# Mutational analysis of a minibinder against a DUF4375 protein

The site on the DUF4375 domain-containing protein from Hydrogenimonas poses a mixed chemical problem. Its helices present leucine, valine and phenylalanine side chains among charged ones, so a binder must cover nonpolar surface while accommodating groups that are costly to remove from water.

Target sequence: MDLPRQTREIFERLSKGKFICQNSPDRVERRLFEICDQNIETLEAYFKPIGFELQYGAGYYYFSKELQESQVEAKLANILQLLDYIEIFYQYDEHFNVNWRGSPIDLAKAATDNIAIKERIEKINGVGGKDLFQKCEEIFKKMERDGFMALEDPYEKRYVVLTSYNYLVDFFKSVKEVNRYVSA

Starting 94-residue minibinder: DEEEEEDDENGGYTIKKRITTPDGTLDMEVKDGKLRAWPFLRNLNGDEKSEFREYVLPPDMTKEQAKIFMMFVIIDFPLDQMEFQKEAREEAKR

The two are predicted to dock like this:
């Protein structure tokens, strides 16, 4: 088995529940993505016996693992919260997708000028912040903390949507596919 | 948001749940091996949509597993809302 030199670093990131994204602002992560892409079968064969399932989609890698039922509930509750945020982003910009760029101040300004956006932000459960701007900051920070956005420009506070967003898109497609099958 | 549960001596269970959002409501019931869902949706134009759904559950599904399945139905609700809002936006552009 001819493992890449970076296998340990890949493991350390993925085992913490993080994604490795093709479009990351971090040059180290982009290089790790290339290594994963060049060595998929070798890394799968190495990680599987030690209990880690290497999974991937369009532009991203992650570890899946078997969860207890209470852990599944928590994960789904988190996905529901993220979906509330995604609805806000779509209402703000219908072109929201991978490589979309935005900042908390721009979202807060748009919400000030658009009551529908403002009301959605204010009705979200579990978002911290005293005012509209702070709530927008918390929304962006949550997206970054969960691995779906990254701070690209710390001076302008500009975030970019990472390729790991395709994980959510793929998950939502699976939910709709199951419901369409049963309902049809 | 409301949730009620009831178990019987034969391993049967009933779960009732209501989700309320700014754009609508979702009522659900797990009973007699079925999950029933009554979504009510509203879009930006004030249009309303309600489509009853029924899912037949595997006979050996536990109550905890049924709760997890209910969460997938709950996730599908805002996805349907987003599509309904997208249709409203497309109508406004014409």
């Amino acid at each position: 088995m001819d493992l890449p030199r970076q296998t340990r670093e890949i493991f350390e990131r993925l085992s913490k529940g993080k994604f490795i994204c093709q479009n990351s602002p971090d040059r180290v992560e982009r290089r790790l993505f290339e290594i994963c892409d060049q060595n998929i079968e070798t890394l799968e064969a190495y990680f599987k016996p030690i209990g880690f399932e290497l999974q991937y989609g369009a532009g991203y890698y992650y570890f899946s693992k078997e969860l207890q039922e209470s852990q599944v509930e928590a994960k789904l509750a988190n996905i529901l919260q993220l979906l509330d945020y995604i609805e806000i982003f779509y209402q703000y910009d219908e072109h929201f997708n991978v490589n979309w760029r935005g900042s908390p101040i721009d979202l807060a300004k748009a919400a000030t000028d658009n009551i529908a956006i403002k009301e959605r932000i204010e009705k979200i459960n579990g978002v911290g912040g005293k005012d509209l701007f702070q709530k927008c900051e918390e929304i962006f920070k949550k997206m970054e903390r969960d691995g779906f956005m990254a701070l690209e420009d710390p001076y302008e506070k500009r975030y970019v949507v990472l390729t790991s967003y395709n994980y959510l898109v793929d998950f939502f497609k699976s939910v709709k596919e199951v419901n369409r099958y049963v309902s049809a | 948001d409301e949730e009620e549960e009831e178990d019987d001596e034969n391993g049967g269970y009933t779960i009732k749940k209501r989700i309320t959002t700014p754009d609508g409501t979702l009522d659900m019931e797990v009973k007699d091996g079925k999950l029933r869902a009554w979504p009510f949706l509203r879009n930006l134009n004030g249009d309303e949509k309600s489509e009853f759904r029924e899912y037949v559950l595997p006979p050996d599904m536990t109550k905890e597993q049924a709760k997890i399945f209910m969460m997938f139905v709950i996730i599908d609700f805002p996805l349907d809302q987003m599509e309904f809002q997208k249709e409203a936006r497309e109508e406004a552009k014409r």

The starting binder lays one helix across target Leu76, Leu80, Phe171 and Phe172, with further contacts from a loop and a strand. All structures and outcomes here are computed predictions, not laboratory measurements. Each design is made from and compared with the parent, the best design up to that point, and its mutations carry forward only if it improves on that parent.

## 1. D23L and I68L

D23L replaces a binder loop aspartate that forms a salt bridge with target Arg120, and I68L alters a helix residue resting on target Glu69, Val72 and Glu73. Computed scoring places the pair below the parent. No reliable bound arrangement emerges. Loss of the salt bridge or the altered branching at position 68 could be responsible.

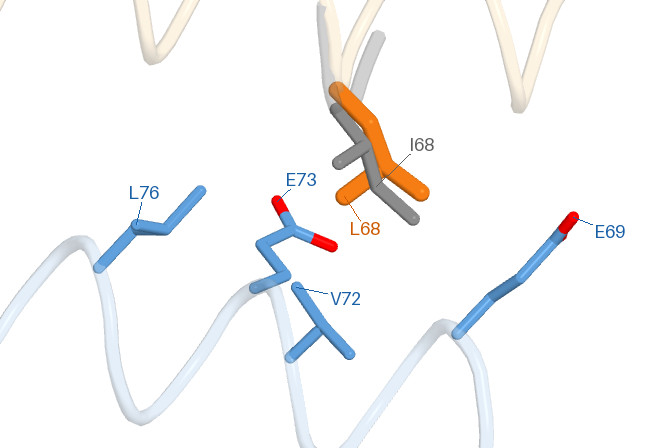
I68L is shown with the old side chain in gray, the new one in orange, and target Glu69, Val72, Glu73 and Leu76 in blue. These views use one predicted model apiece and draw its polar contacts as dashes; the description keeps to bonds found in a majority of the models.

## 2. F69E and M71L

Both mutations lie in the binder helix, where Phe69 has no consistent target contact and Met71 lies against target Glu73, Leu76 and Ala77. After F69E and M71L, the binder is predicted to hold the target more tightly, and this design becomes the parent. Binder Glu69 forms a salt bridge with target Arg180, and Leu71 still meets target Glu73 and Leu76, although binder Tyr55 leaves target Asn179 and Val182. Trading an idle aromatic ring for a polar contact plausibly helps, but the leucine may also contribute.

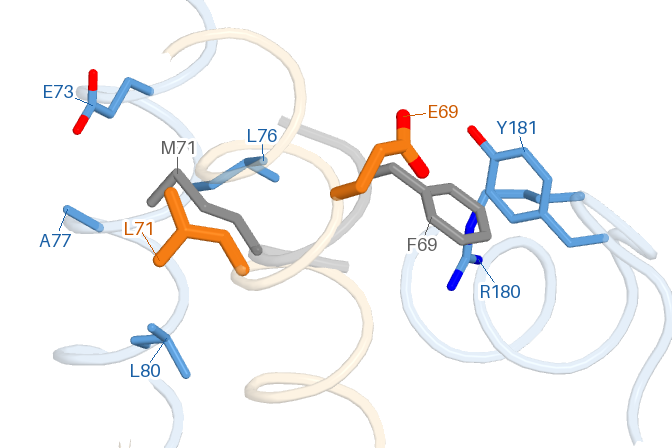
M71L and F69E are shown with target Glu73, Leu76, Ala77, Leu80, Arg180 and Tyr181.

## 3. P58F and L79W

P58F changes a binder loop proline with no regular target partner, while L79W enlarges a helix leucine seated against target Leu83, Phe172 and Lys176. Following these mutations, the modelled complex is far less stable. The binder cannot be placed with confidence. Tryptophan may be too large for the leucine's space, though removing the proline could also disturb the loop.

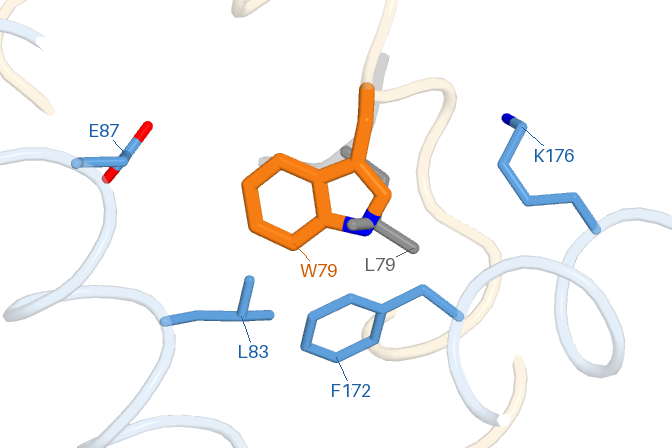
L79W is overlaid on the parent's pose beside target Leu83, Glu87, Phe172 and Lys176.

## 4. Y55E and Q65L

Binder Tyr55, on a strand, contacts target Tyr181, and binder Gln65, in the helix, hydrogen bonds to target Glu69. The variant with Y55E and Q65L is expected to bind far less strongly than the parent. Its position on the target is uncertain. The pair removes both an aromatic contact and a hydrogen-bonding amide, and either loss might matter.

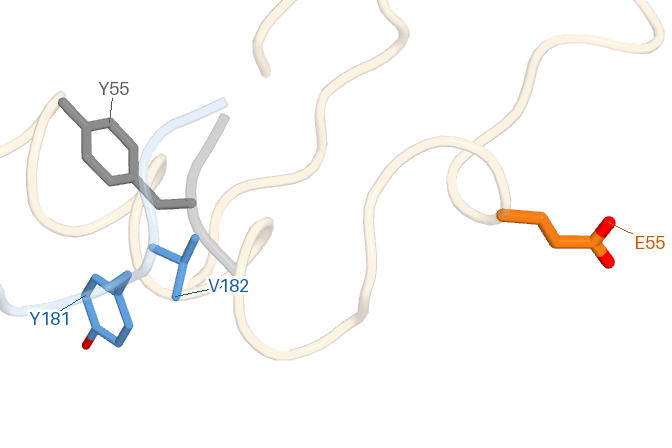
Y55E is overlaid on the parent's pose beside target Tyr181 and Val182.

## 5. P22Q

P22Q replaces a binder loop proline that leans on target Arg120. The variant is predicted to perform worse than the parent. Gln22 hydrogen bonds to the backbone of target Arg120 and touches both Arg120 and Lys123, but binder Gln65, Ile75 and Met82 lose packing against target Glu69, Phe172 and Glu87, respectively. The rigid proline may help seat the whole binder, a role that a new local hydrogen bond would not replace.

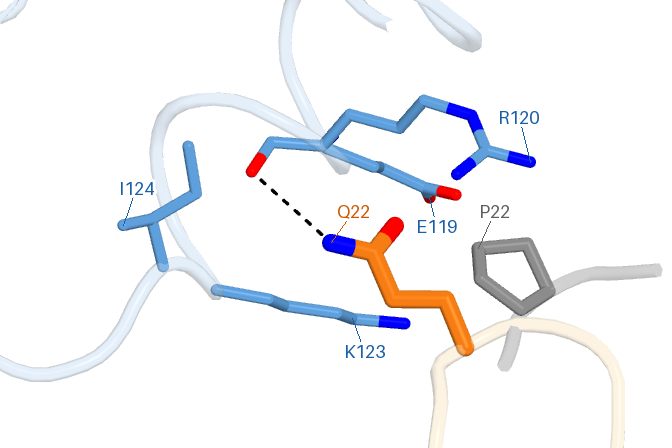
P22Q is shown with target Glu119, Arg120, Lys123 and Ile124.

## 6. D1N and V56I

D1N alters the binder's first residue, which lacks a lasting target contact, and V56I extends a strand valine that grazes target Tyr181 and Val182. Computed scoring places this design about level with the parent. Neither new residue engages the target steadily, although binder Val73 now meets target Tyr181. Both conservative mutations appear too peripheral to matter, and neither is kept.

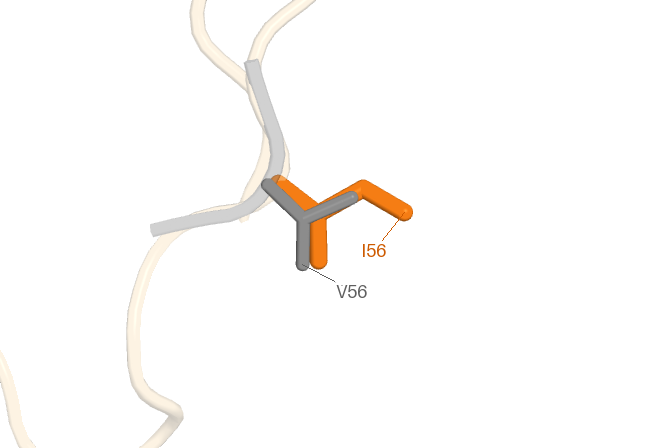
V56I is shown with no target residue near enough to draw.

## 7. Q65P and K93Y

In the binder helix, Gln65 hydrogen bonds to target Glu69 and Lys93 pairs with target Glu94. After Q65P and K93Y, the binder is predicted to hold the target far more loosely than the parent does. No dependable binding geometry results. Proline may distort the helix and tyrosine cannot keep the salt bridge, but these effects cannot be separated.

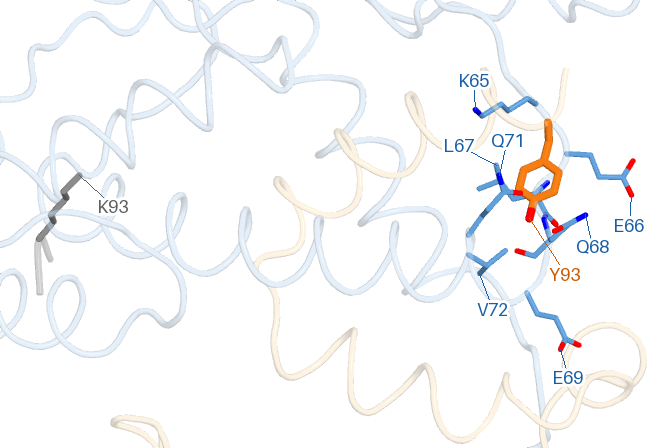
K93Y is overlaid on the parent's pose, with target Lys65 through Glu69, Gln71 and Val72 drawn.

## 8. P22Q and E54M

P22Q again replaces the binder proline beside target Arg120, now with E54M at a strand position that brushes target Val182, Ser183 and Ala184. Following both mutations, the computed complex is far less stable. Binder Met54 lies against target Val182 and forms a backbone-to-backbone hydrogen bond with it, while Gln22 only skims target Lys123 and Ile124. P22Q is unfavorable alone and probably explains part of the decline, though the new Met54 contacts do not account for the rest.

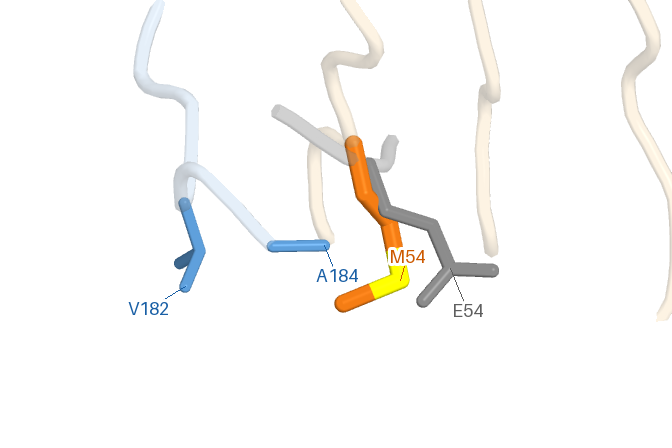
E54M is shown with target Val182 and Ala184.

## 9. E69V

E69V replaces the binder helix glutamate paired with target Arg180. The variant is expected to bind far less strongly than the parent. Val69 finds no consistent partner, and new contacts from binder Tyr55 to target Val182 and Ser183 do not compensate. This single mutation suggests that the position needs a polar side chain able to reach the target loop. Valine's low helix propensity may add to the cost.

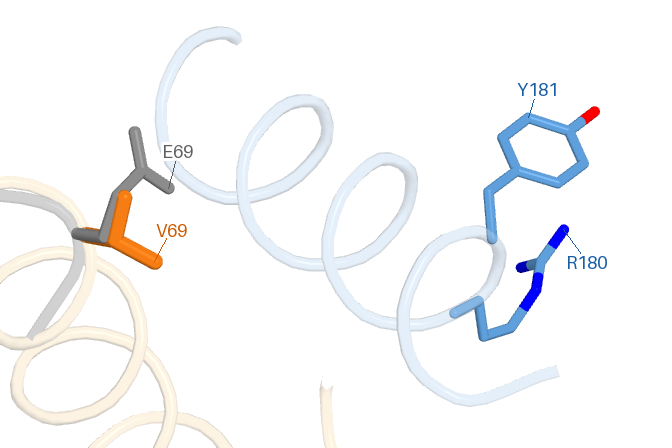
E69V is shown with target Arg180 and Tyr181.

## 10. V56Y

V56Y puts an aromatic ring on the binder strand where valine lightly touches target Tyr181 and Val182. The variant is predicted to perform on par with the parent, which is retained. Tyr56 makes only glancing contact with target Val182, so the added bulk apparently buries little surface.

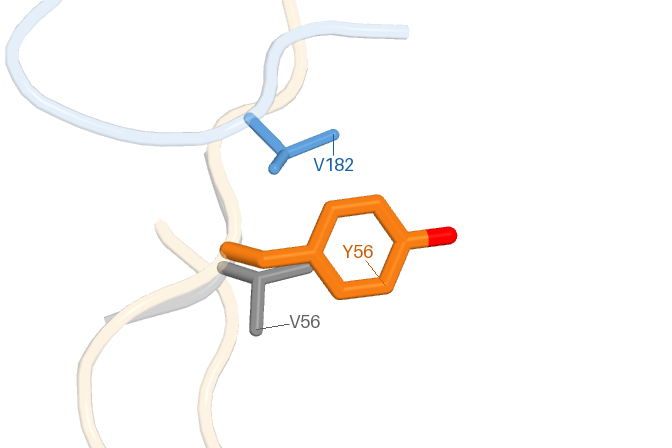
V56Y is shown with target Val182.

## 11. L57M and M82H

L57M changes a binder loop residue without a steady partner, and M82H replaces a helix methionine lying against target Glu87 and Tyr90. Computed scoring puts the pair roughly level with the parent, so neither carries forward. Met57 remains unengaged, while His82 keeps the contact with target Tyr90 and hydrogen bonds to target Glu87. Histidine seems to offer an even exchange of some packing for a polar interaction.

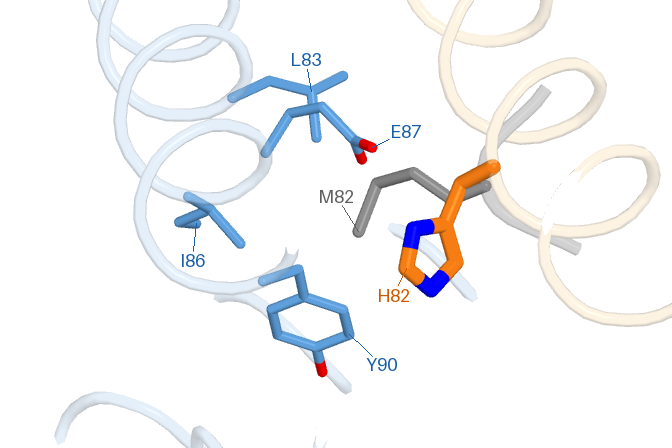
M82H is shown with target Leu83, Ile86, Glu87 and Tyr90.

## 12. L79E and M82L

Binder Leu79 contacts target Leu83, Phe172 and Lys176, and one helical turn later Met82 contacts target Glu87 and Tyr90. After L79E and M82L, the binder's predicted hold is far looser than the parent's. The bound structure is poorly defined. Burying a carboxylate beside target Leu83 and Phe172 is probably costly despite the nearby lysine, although M82L may share responsibility.

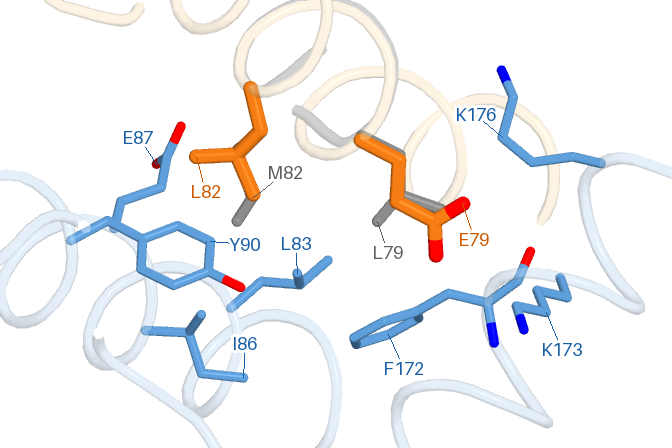
M82L and L79E are overlaid on the parent's pose, with target residues including Leu83, Glu87, Tyr90, Phe172 and Lys176.

## 13. I68N and L79I

I68N replaces a binder helix isoleucine touching target Glu69 and Val72, while L79I reshapes the side chain against target Leu83, Phe172 and Lys176. Following these mutations, the modelled complex is far less stable. No contacts can be assigned reliably. Asparagine may cover target Val72 poorly, and isoleucine, which branches nearer the backbone, may not fit the leucine's space.

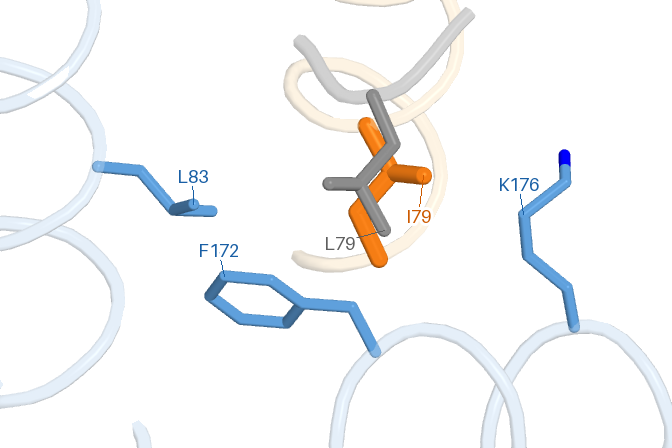
L79I is shown with target Leu83, Phe172 and Lys176.

## 14. I74L

I74L moves a methyl branch on a binder helix residue that rests on target Leu80. The variant is expected to bind more strongly and becomes the parent. Leu74 meets the same target leucine, and a close approach between the like charges of binder Glu64 and target Glu73 disappears. Relief of that repulsion, or leucine's greater helix propensity, may explain the gain.

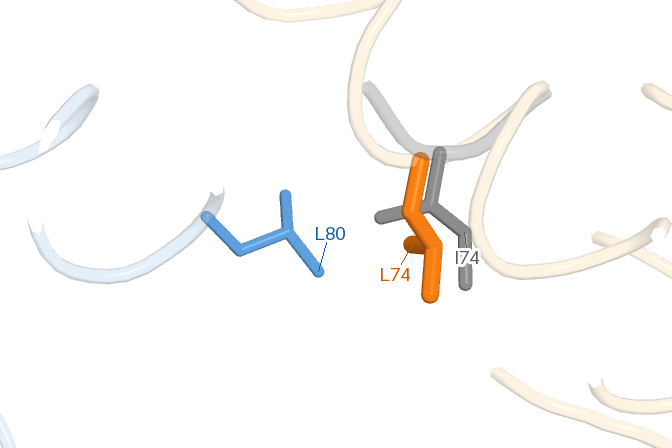
I74L is shown with target Leu80.

## 15. E64Q and P78K

In the binder helix, E64Q neutralizes a glutamate with no steady contact, and P78K replaces a proline that grazes target Leu83 and Glu87. The variant is predicted to perform far better than the parent and replaces it. Lys78 lies across target Leu80 and forms a salt bridge with target Asp84, Gln64 meets target Glu69, and binder Leu79 gains contact with target Val175. Lysine plausibly suits this boundary because its hydrocarbon stem covers nonpolar surface while its amine reaches an acid. Removing a helix proline and a negative charge near target glutamates may also help, and neither mutation is tested alone.

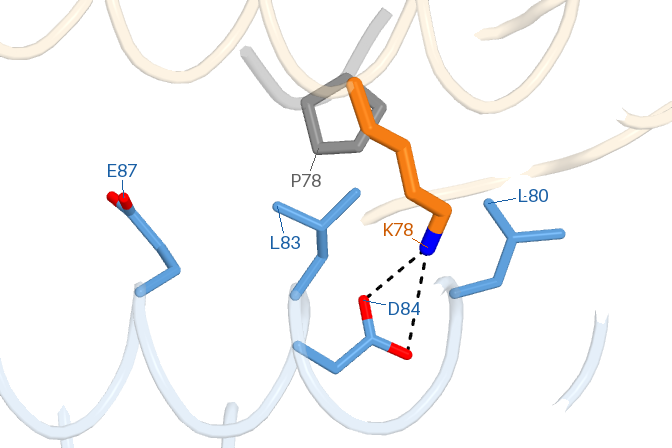
P78K is shown with target Leu80, Leu83, Asp84 and Glu87.

## 16. E69R

E69R reverses the charge of the binder glutamate that pairs with target Arg180. Computed scoring places it about level with the parent, so glutamate stays. Arg69 hydrogen bonds to target Asn179, and new hydrogen bonds involving backbone atoms link binder Glu54 to target Tyr181 and binder Tyr55 and Phe72 to target Asn179. Binder Phe72 and Leu79 lose contact with target Arg180 and Val175, respectively. An alternative polar network thus appears able to replace the salt bridge.

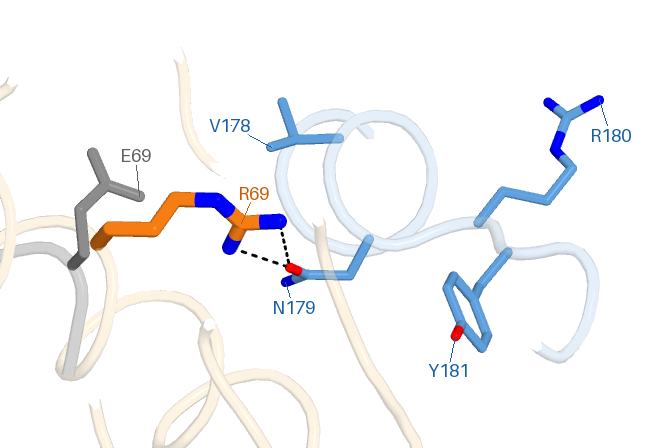
E69R is shown with target Val178, Asn179, Arg180 and Tyr181.

## 17. Q85N

Q85N shortens a binder helix glutamine that just reaches target Glu87. After this mutation, the binder is predicted to hold on about as tightly as the parent, which stays in place. Asn85 hydrogen bonds to target Glu87, and binder Arg89 gains contact with target Tyr90. Competition from water may leave such contacts with little net benefit.

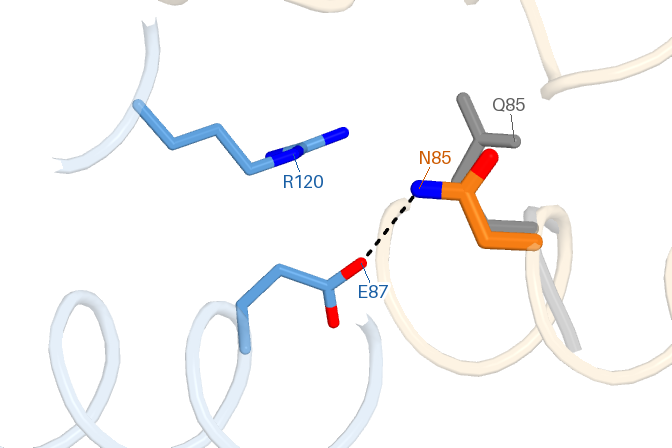
Q85N is shown with target Glu87 and Arg120.

## 18. N10D and K49R

N10D and K49R alter a binder loop and strand, respectively, at positions without persistent target contacts. Following both, the modelled complex is about as stable as the parent's, and neither is kept. The new residues also stay unengaged, which probably explains their lack of effect.

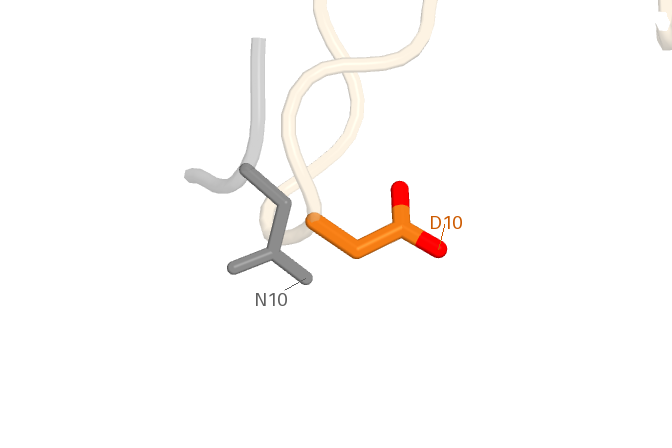
N10D is shown with no target residue near enough to draw.

## What the predictions favor

Design 15 is the best overall. It carries E64Q, F69E, M71L, I74L and P78K, has a confidently modelled interface, and is predicted to perform far better than the starting binder.

Final sequence: DEEEEEDDENGGYTIKKRITTPDGTLDMEVKDGKLRAWPFLRNLNGDEKSEFREYVLPPDMTKQQAKIEMLFVLIDFKLDQMEFQKEAREEAKR

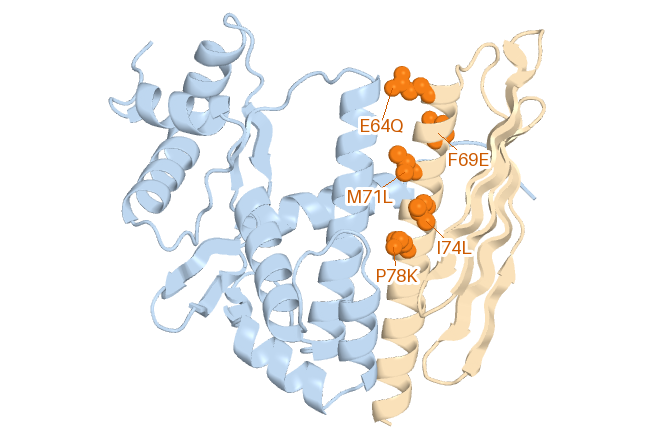
The final complex is shown with the target in pale blue, the binder in pale orange, and side chains that differ from the start as orange spheres.

The predictions favor a binder helix whose nonpolar face, formed by Ile68, Leu71, Phe72, Leu74, Ile75 and Leu79, covers target Val72, Leu76, Leu80, Phe171, Phe172 and Val175. Shape appears to matter here, since leucine outperforms isoleucine at position 74.

Around this face, they favor polar side chains matched to the target's own. Binder Lys78, Arg89 and Lys93 pair with target Asp84, Glu87 and Glu94, binder Asp76 and Asp80 with target Lys176, and binder Asp23 with target Arg120. Neutral glutamines at binder positions 64 and 65 meet target Glu69. Binder position 69 does best with a long polar residue, either glutamate or arginine, that reaches target Arg180 or Asn179.

The clearest substitutions to avoid in the binder are valine at 69 and glutamine in place of Pro22. Every design that alters Asp23, Tyr55, Gln65, Ile68, Leu79 or Lys93 also fares worse, though always with a second mutation present. The predictions therefore favor preserving these residues and placing polar side chains where they can reach a partner beside the nonpolar patch.